Engineer: The target is a CopG family ribbon-helix-helix protein.

Target sequence: MPIVSLSFPDQMIKEMDQIQRSGGFAGRSELVRSAIRLLLEDSKEKNALSGHMNAIIVVTHDESNEAPITKLKHEFDDIVKTHIHNKISQSNCVELFLLEGDARKVGSMAHEFQKEDKLKSVKLVAID

Starting minibinder: KIIITIKKKKRRRRRRRRRRRRRRRITITVSSIEDLISVLYIQIRRLFPNLSIRKIIKVVIKVRIIIIKIAQ

Analyst: All structures and effects on binding here are computed predictions, not measurements.

Engineer: The first mutant has S31->L and I66->D. Binder loop residue S31 has no steady partner, while I66 in helix 2 rests against target V58 and K123. Is predicted binding up, down, or flat?

Analyst: Flat, so the starting design remains the parent. L31 makes a backbone hydrogen bond to target N86, while D66 keeps K123 but loses V58. Gain and loss may cancel.

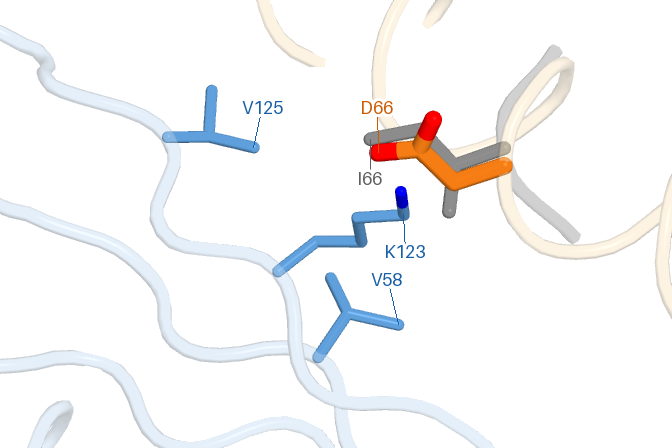
Binder swap I66->D, with the old side chain gray, the new one orange, and target V58, K123 and V125 blue. Dashes in these pictures mark polar contacts in a single prediction; the description keeps to bonds found in a majority of the models.

Engineer: V63 in helix 2 nestles against target I56, V58 and L96. Does V63->A undermine what the parent does well?

Analyst: Yes, predicted binding falls, so valine stays. Alanine makes no steady contact, probably because a lone methyl group cannot reach that hydrophobic patch.

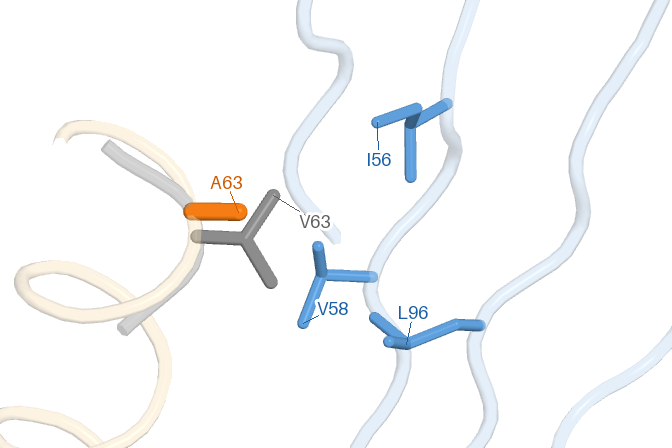
V63->A beside target I56, V58 and L96.

Engineer: Q43 in helix 1 touches target T82, and binder loop residue L51 touches target I127. If I drop Q43->A with L51->V, do I miss a better binder?

Analyst: No, it is predicted to bind about the same, and the parent stays. A43 only grazes target I84 and L98, while V51 still reaches I127. Neither original side chain seems essential.

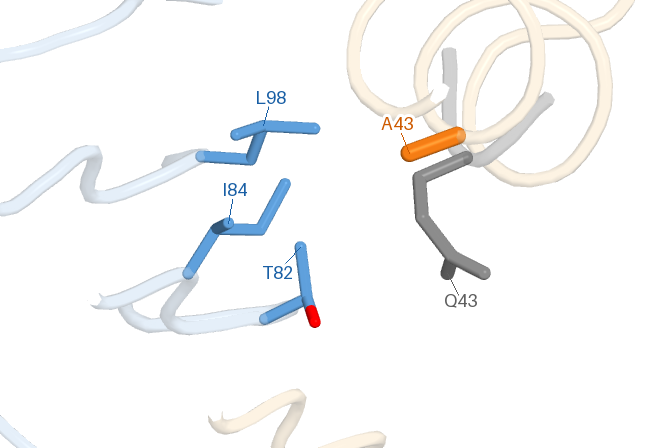
Q43->A near target T82, I84 and L98.

Engineer: Binder I26 in strand 2 has no steady contact, while L40 in helix 1 meets target I56, L96 and L98. Does I26->T with L40->F bring stronger binding?

Analyst: No, modelled binding weakens, and neither is kept. F40 retains those partners and adds target I84, but binder V63 loses target I56. The ring may crowd the patch, though the threonine could also be responsible.

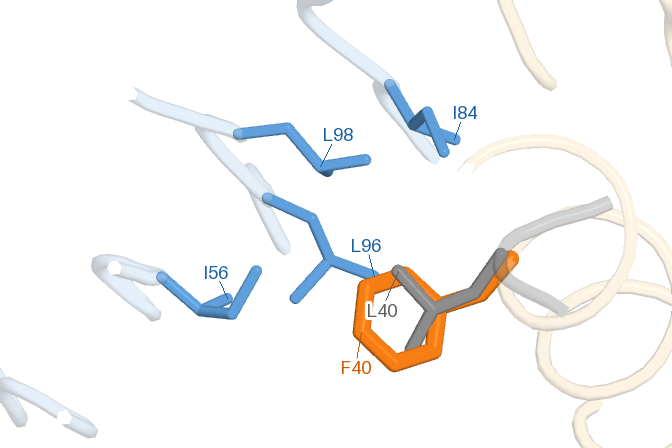
L40->F among target I56, I84, L96 and L98.

Engineer: Next, I26->L changes that same strand position, and Q43->P replaces the glutamine against target T82. Up, down, or flat?

Analyst: Far down in the prediction, so the parent stands. The binder can no longer be placed reliably. Proline lacks the backbone NH a helix needs and may disrupt helix 1, although this pair doesn't isolate it.

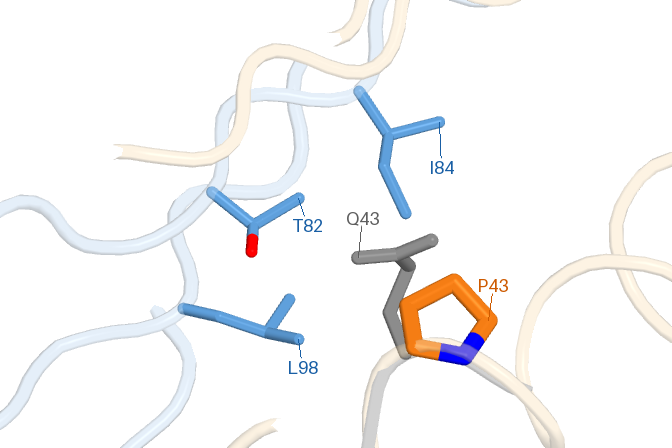
Q43->P with target T82, I84 and L98.

Engineer: In helix 1, L36 touches target I84, N86 and L96, and L40 touches target I56, L96 and L98. Does L36->T with L40->K undermine the parent?

Analyst: Yes, predicted binding drops sharply, and both are discarded. No dependable bound arrangement emerges. Burying lysine's charge among hydrophobic residues is probably costly, and threonine is short and less suited to helices. Either could contribute.

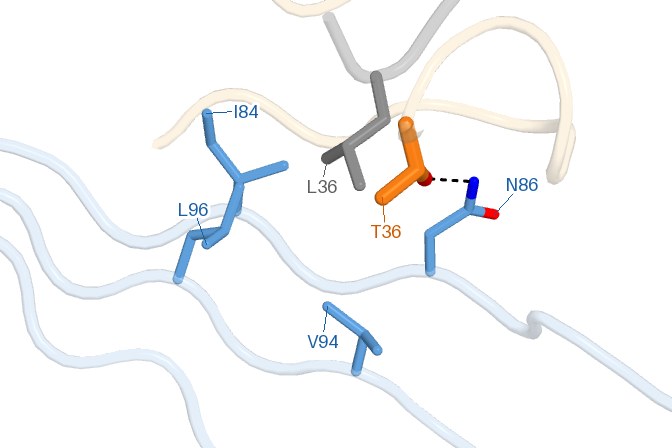
L36->T with target I84, N86, V94 and L96.

Engineer: T29 in strand 2 has no regular partner, and L47 in helix 1 lies against target K81 and L98. I'm tempted to drop T29->R with L47->Q. Would I miss a better binder?

Analyst: No, expected binding is about equal, so the parent stays. R29 forms a salt bridge with target E66 and touches H85, while Q47 keeps K81 and hydrogen-bonds to T82. Losing the contact between position 47 and target L98 might offset these additions.

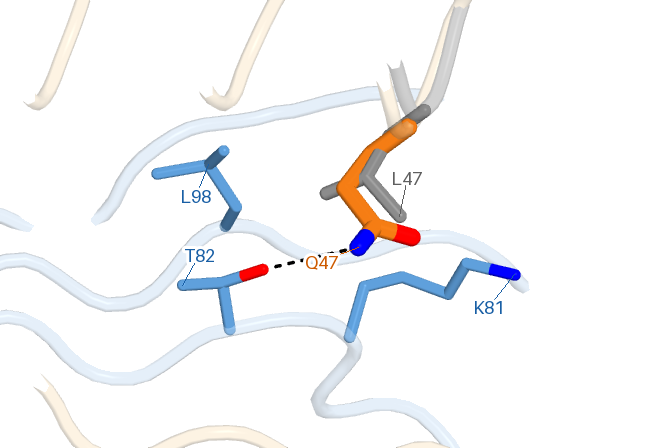
L47->Q beside target K81, T82 and L98.

Engineer: Binder I28 in strand 2 lacks a steady contact, and L51 leans on target I127. Does I28->L with L51->R strengthen binding?

Analyst: No, predicted binding roughly matches the parent's, and neither carries forward. L28 finds no partner, and R51 lies against target D128 instead. That loop position appears tolerant.

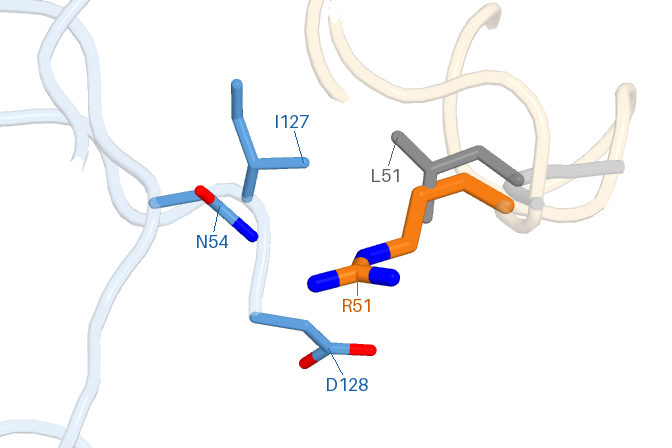
L51->R near target N54, I127 and D128.

Engineer: What about I26->W alone, where the binder's isoleucine has no lasting contact: up, down, or flat?

Analyst: Flat, as computed, so isoleucine stays. Tryptophan gains no contact either. This tolerance hints that the earlier losses involving position 26 come from the accompanying swaps.

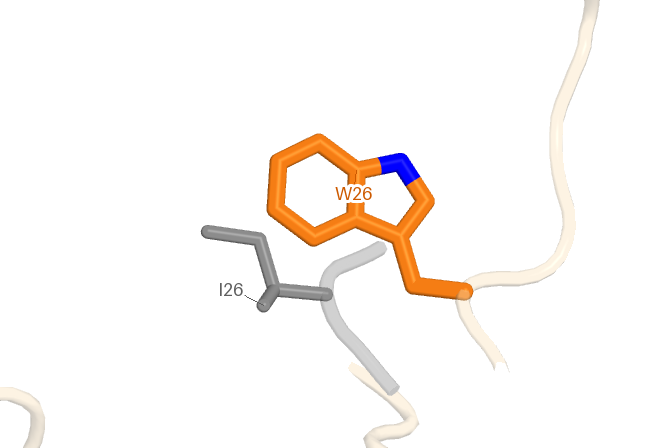
I26->W, with the old binder laid onto the new pose and no target residue close enough to draw.

Engineer: Does I28->V, at the nearby strand position also lacking a steady partner, undermine the parent?

Analyst: No, it keeps pace in the prediction, without replacing the parent. Valine doesn't engage the target either, so trimming one carbon probably changes little.

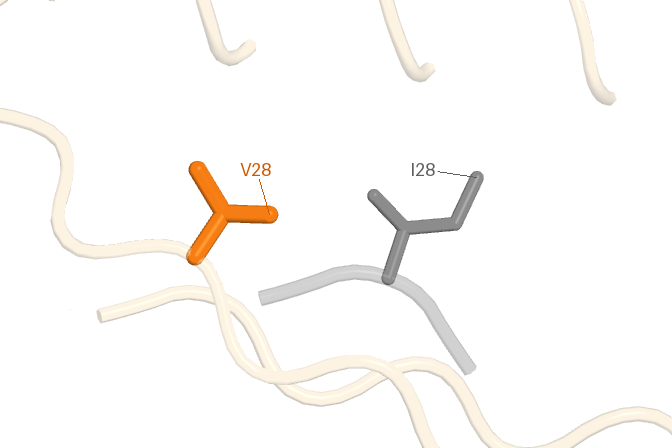
I28->V, with the old binder overlaid on the new pose and no target residue within drawing range.

Engineer: T27 in strand 2 has no stable contact, and binder loop residue F48 touches target N54, E100 and I127. Would dropping T27->D with F48->W mean missing a better binder?

Analyst: Yes, keep it; it is predicted to bind better and becomes the parent. D27 forms a salt bridge with target K73. W48 retains the old partners, adds L98, and hydrogen-bonds to N54 and E100. Both the charge pairing and the larger ring with its NH donor could help, and I can't separate them.

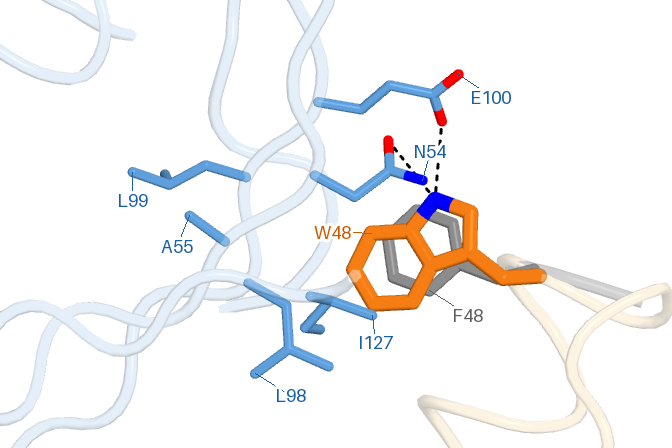
F48->W among target N54, L98, E100 and I127.

Engineer: In this parent's helix 2, V59 touches target I127, and I70 touches target T60 and S121. Does V59->I with I70->T bring stronger binding?

Analyst: Yes, stronger binding is predicted, and both join the parent. Each keeps the same partners, so the contacts don't readily explain the gain. Isoleucine may fill the space by I127 better, or threonine's hydroxyl may suit its two polar neighbours.

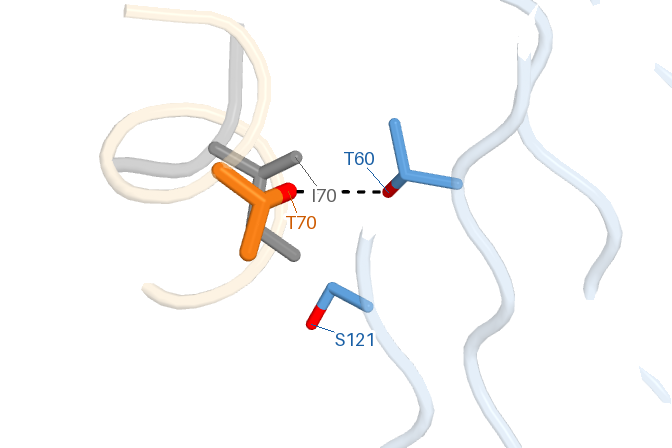
I70->T beside target T60 and S121.

Engineer: I44 in helix 1 now sits against target I56. Is binding up, down, or flat after I44->R?

Analyst: Down in the prediction, so isoleucine stays. Arginine finds no steady partner, and binder Q43 loses its hydrogen bond and packing with target T82. A long, charged side chain probably fits this hydrophobic spot poorly and unsettles its neighbour.

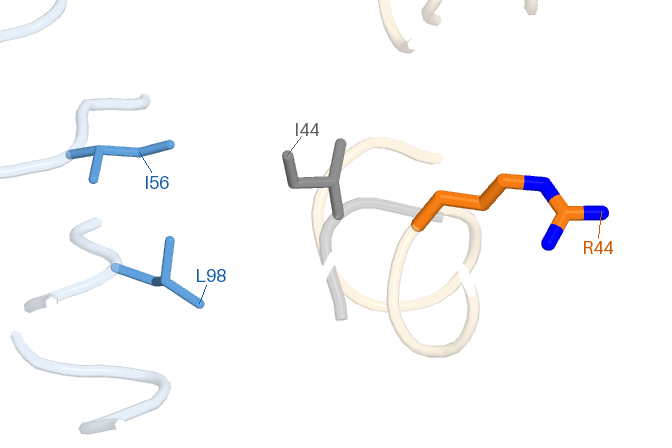
I44->R near target I56 and L98.

Engineer: Binder L36 still contacts target I84, N86 and L96. Does L36->Q undermine what the parent does well there?

Analyst: No, it builds on it, with better predicted binding, and becomes the parent. Q36 keeps those contacts and adds target V94. It also hydrogen-bonds to N86 and to the backbone of I84 and V94. Glutamine seems long enough to preserve the packing while its amide finds polar partners, which the earlier, shorter threonine may not reach.

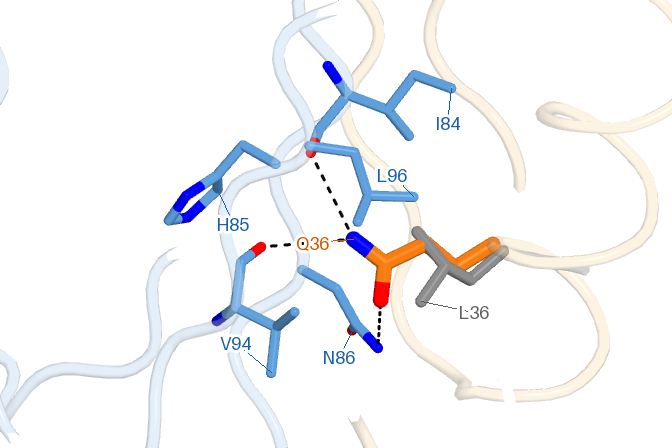
L36->Q among target I84, H85, N86, V94 and L96.

Engineer: Binder W48 hydrogen-bonds to target N54 and E100 and touches L98 and I127, while I67 in helix 2 meets target V94. If I drop W48->L with I67->V, do I miss a better binder?

Analyst: No, modelled binding is about the same, so the parent stays. L48 touches N54 and I127 without the hydrogen bonds, and V67 keeps V94. Binder L40 and V63 pick up target I56, which may compensate. Tryptophan's hydrogen bonds look dispensable in this setting.

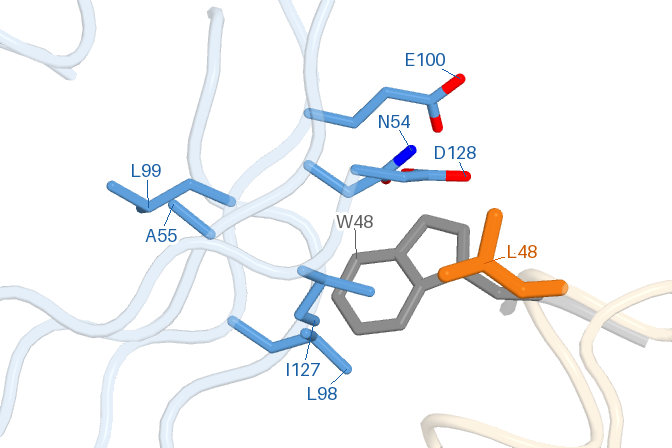
W48->L with target N54, L98, E100 and I127.

Engineer: Binder L51 rests on target I127. Does L51->M bring stronger binding than the parent's?

Analyst: No, predicted binding is level, and leucine stays. Methionine only brushes I127. As with valine and arginine, this position seems to have little influence.

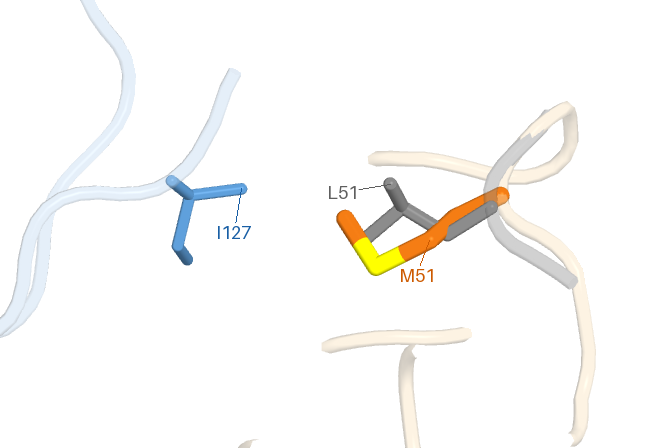
L51->M beside target I127.

Engineer: Which design is best overall?

Analyst: The one carrying T27->D, L36->Q, F48->W, V59->I and I70->T. It is predicted to bind far better than the start, with a confidently modelled interface.

Final sequence: KIIITIKKKKRRRRRRRRRRRRRRRIDITVSSIEDQISVLYIQIRRLWPNLSIRKIIKIVIKVRIIIIKTAQ

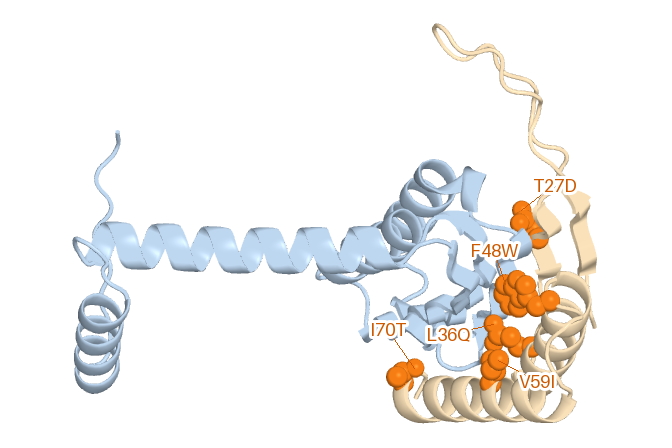
The whole final complex, with the target pale blue, the binder pale orange, and side chains that differ from the start as orange spheres.

Engineer: What does this target want from a binder?

Analyst: The predictions favor aliphatic side chains at binder positions 40, 44 and 63, covering the target's hydrophobic strand residues I56, V58, L96 and L98. Beside that patch, they favor glutamine at 36, which both packs and hydrogen-bonds. Single swaps support the choices at 36, 44 and 63.

Around this core, they favor aspartate at 27 facing target K73 together with tryptophan at 48, though leucine there can keep pace. They also favor isoleucine at 59 by target I127 together with threonine at 70, which hydrogen-bonds to target T60 in the final model. Those gains are known only as pairs.

In that model, binder I26, I28 and V30 also form backbone hydrogen bonds along target K81, H83 and H85. Such strand pairing needs no particular side chain.

Engineer: And what should I avoid?

Analyst: The predictions disfavor shrinking binder position 63 to alanine or putting arginine at 44. Paired swaps also cast suspicion on phenylalanine or lysine at 40, threonine at 36, and proline at 43. Varying 26, 28 or 51 shows no predicted benefit, and extra contacts alone don't guarantee one.